Mutating a nanobody against the putative acyl-CoA thioesterase YneP

The nanobody studied here covers a patch of YneP, a putative acyl-CoA thioesterase from Bacillales, made mostly of loops, with neighbouring strand and helix residues. Lysine and arginine side chains share this surface with valine, proline and asparagine.

Target sequence: MLTTESKLRVRYSETDQMSIVHHSEYVKWFEVGRTDYIRELDQTYADIEKAGFYLPVINVNVSYKSPAKYDEFIIIKSSIAEYNGVRIKFFYQAVRESDGEVLAEGSSEHCWTTTAMRPVKLSKAWPELHHILLKNMEE

Starting nanobody: QVQLVESGGGLVQAGGSLRLSCAASGFTVSNSDMYWYRQAPGKEREWVAAIWSDGGSTEYADSVKGRFTISRDNAKNTVYLQMNSLKPEDTAVYYCYVDLNSIYWGQGTQVTVSA

A model of the two together, with the target as the first chain:
């Protein structure tokens, strides 16, 4: 199972006046992690769109464990939790680099579609990517 | 010539069931990915369910998962949508859909779920 790590530094604009990260920022950090995961598969969202597909978000879930603060380094660990050829679910952990504390966990669910938002089965529509996703999910 | 004809719509009370049919001609249903869509008054047409040609795997919109079942009968060249535990928000015109190098829609069948 492929797990990617994305390192980011908490920016001042992401925090409140107590230097604590606003909860909505974790969704953006998970997007960074997902984007980096897809790049590890030698793809980008732009490449996917060029191939005739979208990967819209159906839902996102976040569980907050401990606050993150300005100027801390955060590691976003990203992996595929579930994939059935049509839907894909990512799992994320946000970890403080300095002490390894898990700050948040979450997931996002997506559906593979055409650019007209019609659901597709990737094993038929894009077999090469389908096999890559299966390979990097299993182990 | 490709044609899709939906039937089985009607008026039903909340909690009830209906079975929609999509009779296809001009192509073989089992060789195609088949879809159900619906359009509620004042809303855009939305995807409901799909059955793929890969041996009949299925997928559903979250709003209907667990309540609706798509299936097909290859001998009758027909796709079905079994709708259980119907809710007023399921009220819509239901359409069968296929993409065979051109997009084909059926004429639609009205489903109305009373509170």
């Amino acid at each position: 199972m492929l797990t990617t790590e994305s390192k980011l530094r908490v920016r001042y604009s992401e925090t409140d006046q107590m230097s604590i990260v606003h909860h909505s920022e974790y969704v953006k950090w998970f997007e960074v992690g997902r984007t980096d995961y897809i790049r590890e598969l030698d793809q980008t969202y732009a490449d996917i769109e060029k191939a005739g597909f979208y990967l819209p978000v159906i839902n996102v879930n976040v569980s907050y464990k401990s606050p993150a603060k300005y100027d801390e380094f955060i590691i976003i660990k990203s992996s595929i939790a579930e994939y059935n050829g049509v839907r894909i679910k990512f799992f994320y952990q946000a970890v403080r680099e300095s002490d390894g504390e898990v700050l948040a966990e979450g997931s996002s669910e997506h559906c593979w579609t055409t650019t007209a938002m019609r659901p597709v089965k990737l094993s038929k529509a894009w077999p090469e990517l389908h096999h890559i996703l299966l390979k990097n999910m299993e182990e | 010539q490709v044609q899709l004809v939906e039937s089985g719509g009607g008026l039903v009370q909340a909690g009830g069931s209906l079975r929609l049919s999509c009779a296809a001609s001009g192509f073989t249903v089992s060789n195609s990915d088949m879809y159900w869509y619906r359009q509620a008054p004042g809303k855009e047409r939305e995807w409901v369910a799909a059955i793929w040609s890969d041996g009949g795997s299925t997928e559903y919109a979250d709003s209907v998962k667990g309540r609706f079942t798509i299936s097909r009968d290859n001998a009758k060249n027909t796709v079905y949508l079994q709708m259980n535990s119907l809710k007023p928000e399921d009220t819509a015109v239901y359409y069968c859909y296929v993409d065979l190098n051109s997009i084909y829609w059926g004429q639609g069948t009205q489903v109305t779920v009373s509170a």

All structures and binding changes described here are computed, and none is measured. Residues are numbered sequentially along each chain, without an antibody numbering scheme. Each step mutates the parent sequence, meaning the best design so far, and is compared with it.

Problem 1. Does D33N, in the binder's CDR1, damage the interface?

Solution. Yes, predicted binding suffers greatly, and the parent sequence stands. Asp33 lies against target Lys124 and forms a salt bridge with it. With Asn33, the binder cannot be placed reliably, so its new contacts are unknown. Asparagine is similar in size but neutral, which suggests that the charge matters.

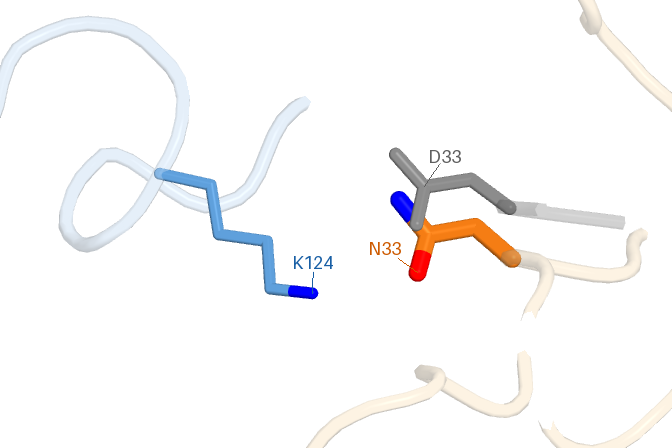
D33N beside target Lys124, with the old side chain in gray, the new one in orange and the target residue in blue. Here and below, any dashes link polar atoms that lie close in one sampled model; only those that persist from model to model count as bonds in the text.

Problem 2. Is Y97F, in CDR3, expected to enhance or reduce affinity?

Solution. It is expected to enhance it, and the mutation is kept. Tyr97 both rests against target Arg118 and hydrogen-bonds to it. Phe97 retains the packing without the hydroxyl. The ring appears to be the useful part, and the hydrogen bond may not repay the cost of taking the hydroxyl out of water.

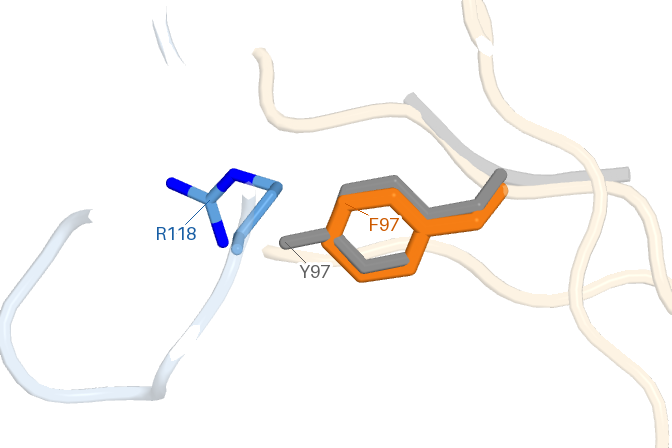
Y97F beside target Arg118.

Problem 3. With G55D in CDR2, would the binder hold the target more firmly?

Solution. Yes, a firmer hold is predicted, and Asp55 joins the parent sequence. Gly55 has no lasting contact with the target, whereas the aspartate forms a salt bridge with target Lys121. Binder Asp54, already paired with that lysine, also comes to rest against target Lys124. Extra negative charge seems to suit these basic residues.

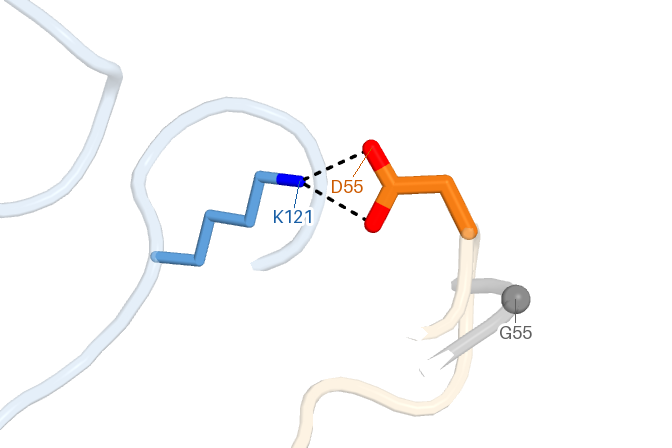
G55D beside target Lys121.

Problem 4. Do Y35K in CDR1 and F97Y in CDR3 together reduce binding?

Solution. Yes, they sharply reduce predicted binding, and both are discarded. Tyr35 and Phe97 lie against target Arg118, and Tyr35 also hydrogen-bonds to the backbone of target Pro119. The mutant yields no trustworthy model of the complex. Lysine removes a ring and may repel the arginine, but F97Y also undoes an earlier gain, so the loss cannot be assigned to one mutation.

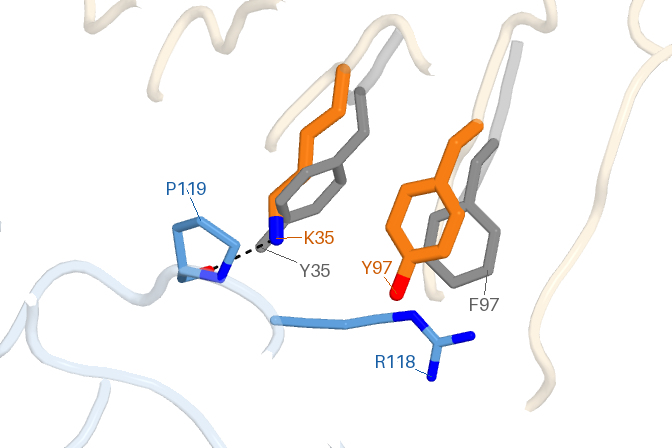
Y35K and F97Y with target Arg118 and Pro119.

Problem 5. Is the interface harmed by combining S57Q in CDR2 with I103D in CDR3?

Solution. No, binding is predicted to benefit, and both are carried forward. Ser57 hydrogen-bonds to target Lys121. The longer Gln57 keeps that bond and adds one to the backbone of target Asn84. Ile103 has no persistent contact, while Asp103 grazes target Arg118, whose charge it complements. Meanwhile, binder Glu59 stops packing against target Arg87. The added hydrogen bond and the added charge could each help, and this step does not separate them.

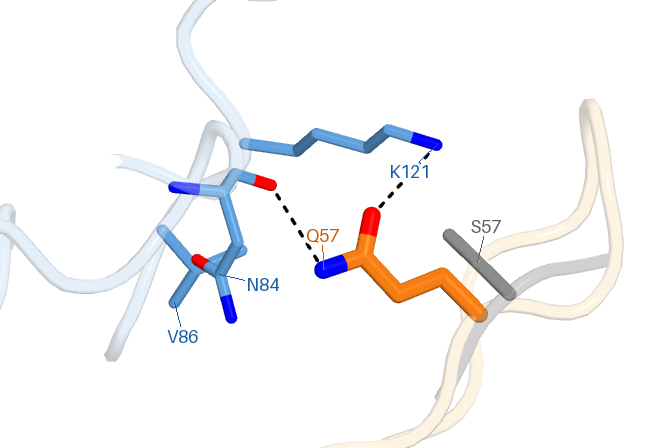
S57Q with target Asn84, Val86 and Lys121.

Problem 6. Should S53N, in CDR2, raise or lower affinity?

Solution. It is expected to do neither, so Ser53 stays. Serine and asparagine each hydrogen-bond to target Lys124, and either small polar side chain appears able to do the job.

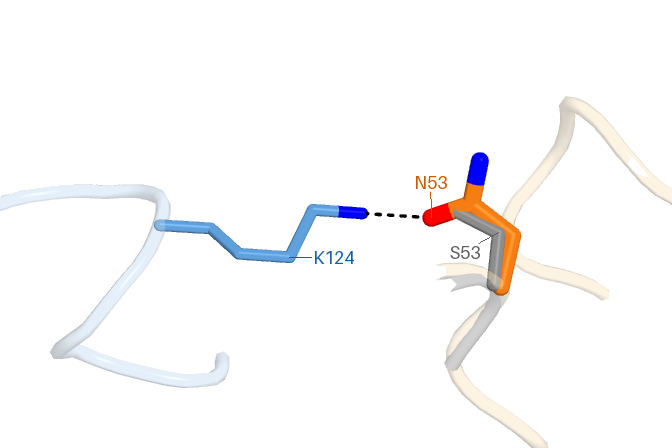
S53N beside target Lys124.

Problem 7. Would the binder grip more tightly with D99A and N101D, both in CDR3?

Solution. No, the modelled grip is about as tight as before, and neither is kept. Asp99 packs against target Arg118 and forms a salt bridge with it, while Ala99 only brushes it. Position 101 has no stable contact as either asparagine or aspartate. The salt bridge may be dispensable, or the new charge at 101 may compensate from a distance. The contacts do not settle which.

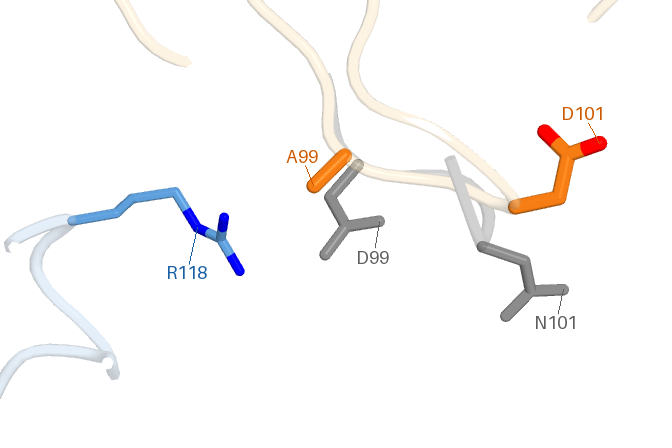
D99A and N101D with target Arg118.

Problem 8. Does the CDR2 pair Q57I and E59D weaken binding?

Solution. Yes, computed binding is much weaker, and the parent sequence is retained. Ile57 cannot make glutamine's hydrogen bonds to target Asn84 and Lys121, and merely skims the lysine. Asp59 keeps the salt bridge to target Arg87 but loses glutamate's hydrogen bond to Asn84 and its packing against target Val86. Binder Asp33 gains packing against target Lys124. Losing both links to Asn84 is a plausible cause, though this step alone cannot apportion the damage.

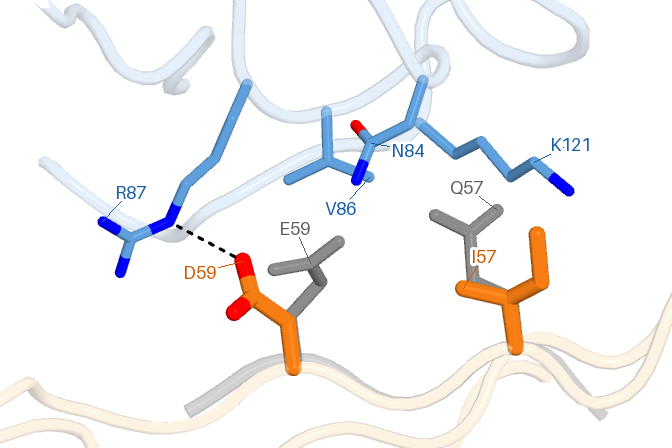
Q57I and E59D with target Asn84, Val86, Arg87 and Lys121.

Problem 9. Does Y35V, in CDR1, impair the interface?

Solution. Yes, binding is predicted to suffer, so Tyr35 stays. The tyrosine lies against target Arg118 and Pro119 and hydrogen-bonds to the proline's backbone. The short valine maintains none of these contacts. Other binder residues readjust: Glu59 and Asp62 gain packing against target Arg87 and Ile58 respectively, and Asp103 forms a salt bridge with Arg118, while Asp54 and Asp99 lose packing against target Lys121 and Arg118. The gains apparently cannot replace the tyrosine's reach.

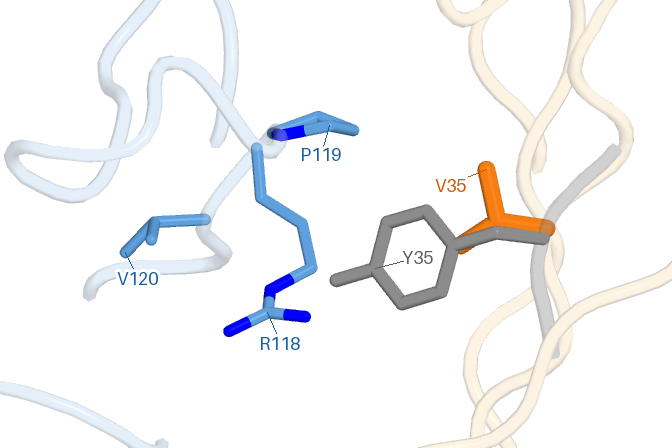
Y35V with target Arg118, Pro119 and Val120.

Problem 10. Is Q57K, in CDR2, expected to be affinity-enhancing or affinity-reducing?

Solution. It is expected to be reducing, and it is dropped. Gln57 hydrogen-bonds to target Lys121 and the backbone of target Asn84, whereas Lys57 finds no lasting partner. A lysine side chain cannot accept a hydrogen bond from Lys121, and its positive charge probably pushes it away.

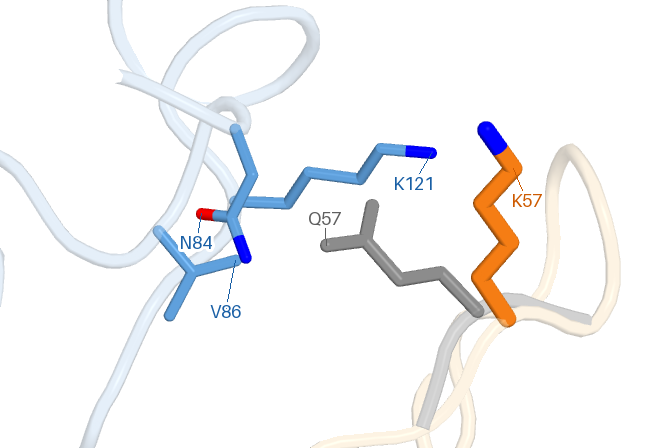
Q57K with target Asn84, Val86 and Lys121.

Problem 11. If CDR2 carried D55Y, would the binder hold on more firmly?

Solution. No, the predicted hold is far weaker, and Asp55 remains. Its salt bridge to target Lys121 disappears, and the tyrosine makes no consistent contact in return. Aspartate outperforms both tiny glycine and bulky tyrosine here, which points to charge as the useful property.

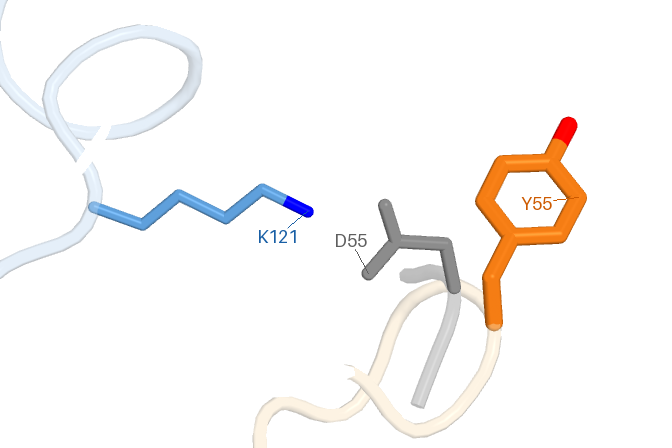
D55Y beside target Lys121.

Problem 12. Does D33Q, in CDR1, reduce binding to the target?

Solution. Yes, it greatly reduces modelled binding and is not kept. The salt bridge from Asp33 to target Lys124 gives way to a glancing contact, and binder Asp54 loses its packing against target Lys121. Neutral amides of two lengths have now fared badly here, strengthening the inference that the negative charge is needed.

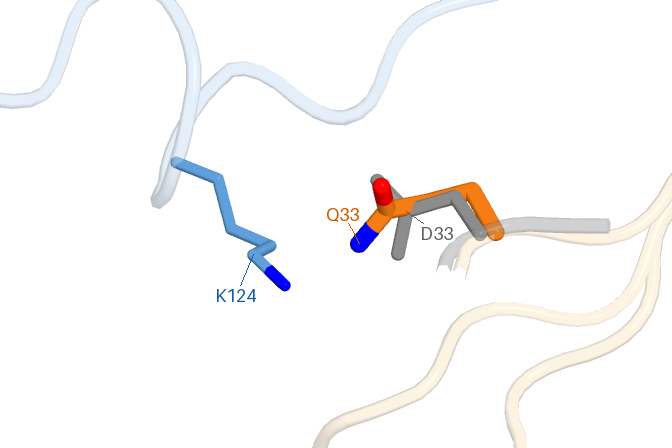
D33Q beside target Lys124.

Problem 13. Would E59I, in CDR2, damage the interface?

Solution. Yes, a large loss of binding is predicted, and Glu59 stays. Glutamate hydrogen-bonds to target Asn84, lies against target Val86 and forms a salt bridge with target Arg87. Isoleucine preserves only the contact with Val86. Hydrophobic packing alone seems a poor substitute for the polar interactions.

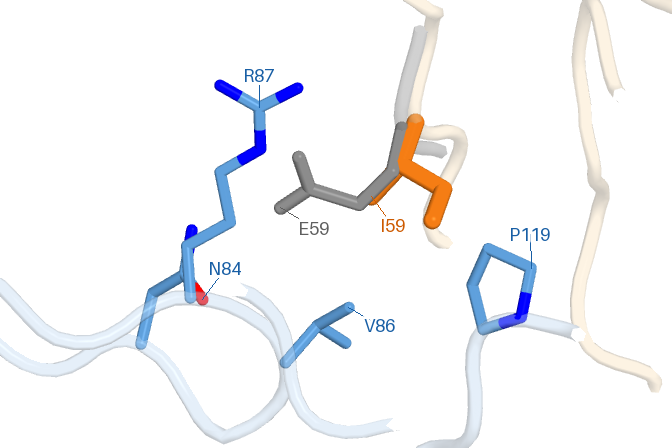
E59I with target Asn84, Val86, Arg87 and Pro119.

Problem 14. Is affinity expected to rise or fall with W52D, in CDR2?

Solution. It is expected to fall steeply, so Trp52 is retained. Its broad ring system covers target Val86, Pro119, Val120 and Lys121. With Asp52, no dependable bound arrangement emerges. Even near a lysine, a small acid is probably unable to stand in for a large surface resting on mostly nonpolar residues.

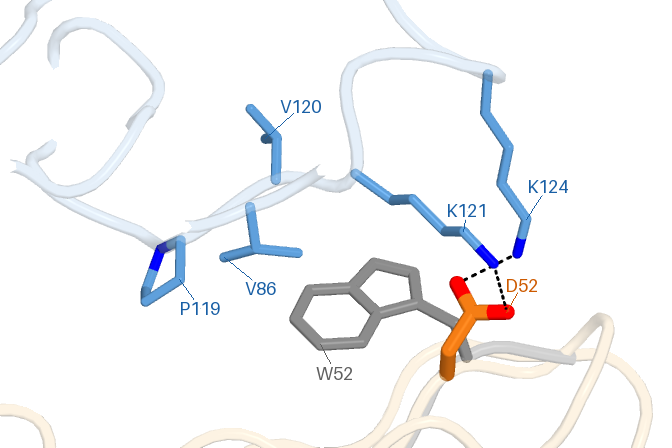
W52D with target Val86, Pro119, Val120, Lys121 and Lys124.

Problem 15. With E59D alone, would the binder hold the target more firmly?

Solution. No, it is predicted to hold about as firmly as before, and the parent sequence is unchanged. Here Asp59 keeps the hydrogen bond to target Asn84 and the packing against target Val86, but loses the salt bridge to target Arg87. Binder Asp54 gains a hydrogen bond to target Ser123. Since the shorter acid is tolerated by itself, the large loss in step 8 probably comes from Q57I, alone or through its combination with E59D.

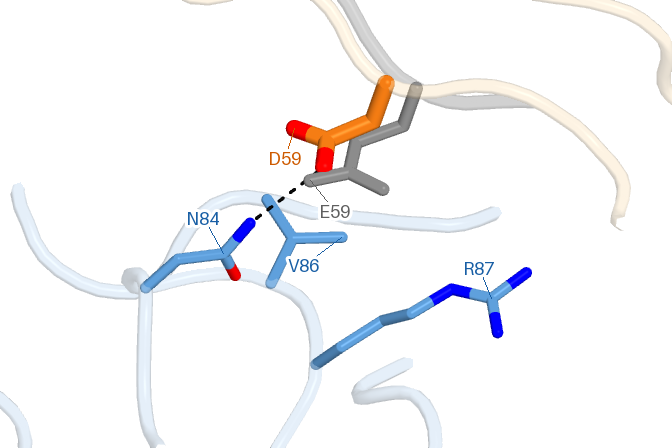
E59D with target Asn84, Val86 and Arg87.

The best design overall is the one made in step 5, carrying G55D, S57Q, Y97F and I103D. It is predicted to bind far better than the starting nanobody, with moderate confidence in the modelled interface.

Final sequence: QVQLVESGGGLVQAGGSLRLSCAASGFTVSNSDMYWYRQAPGKEREWVAAIWSDDGQTEYADSVKGRFTISRDNAKNTVYLQMNSLKPEDTAVYYCFVDLNSDYWGQGTQVTVSA

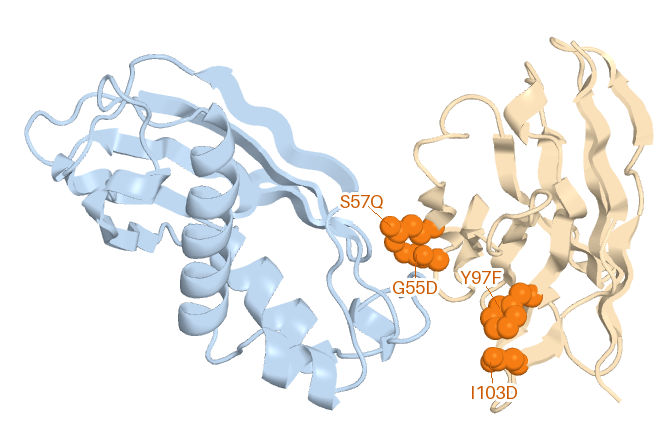
The whole final complex, with the target in pale blue, the binder in pale orange and the side chains that differ from the start as orange spheres.

Against this surface, the predictions favor a binder with aromatic packing surrounded by acidic and polar side chains. Binder position 52 needs a large ring such as tryptophan over target Val86 and Pro119 through Lys121. Tyrosine at 35 reaches target Arg118 and Pro119, while phenylalanine at 97 suits Arg118 better than tyrosine does. Aspartates at 33 and 55 pair with target Lys124 and Lys121 respectively. Glutamine at 57 links target Asn84 and Lys121, and either acid serves at 59. Position 53 accepts serine or asparagine, while the separate contributions of binder Asp99 and Asp103 remain unresolved.

The predictions argue against removing the negative charge at binder positions 33, 55 or 59, shrinking the aromatic residues at 35 or 52, and placing lysine, or probably isoleucine, at 57. They favor added negative charge where it can reach a basic target side chain without displacing an aromatic contact.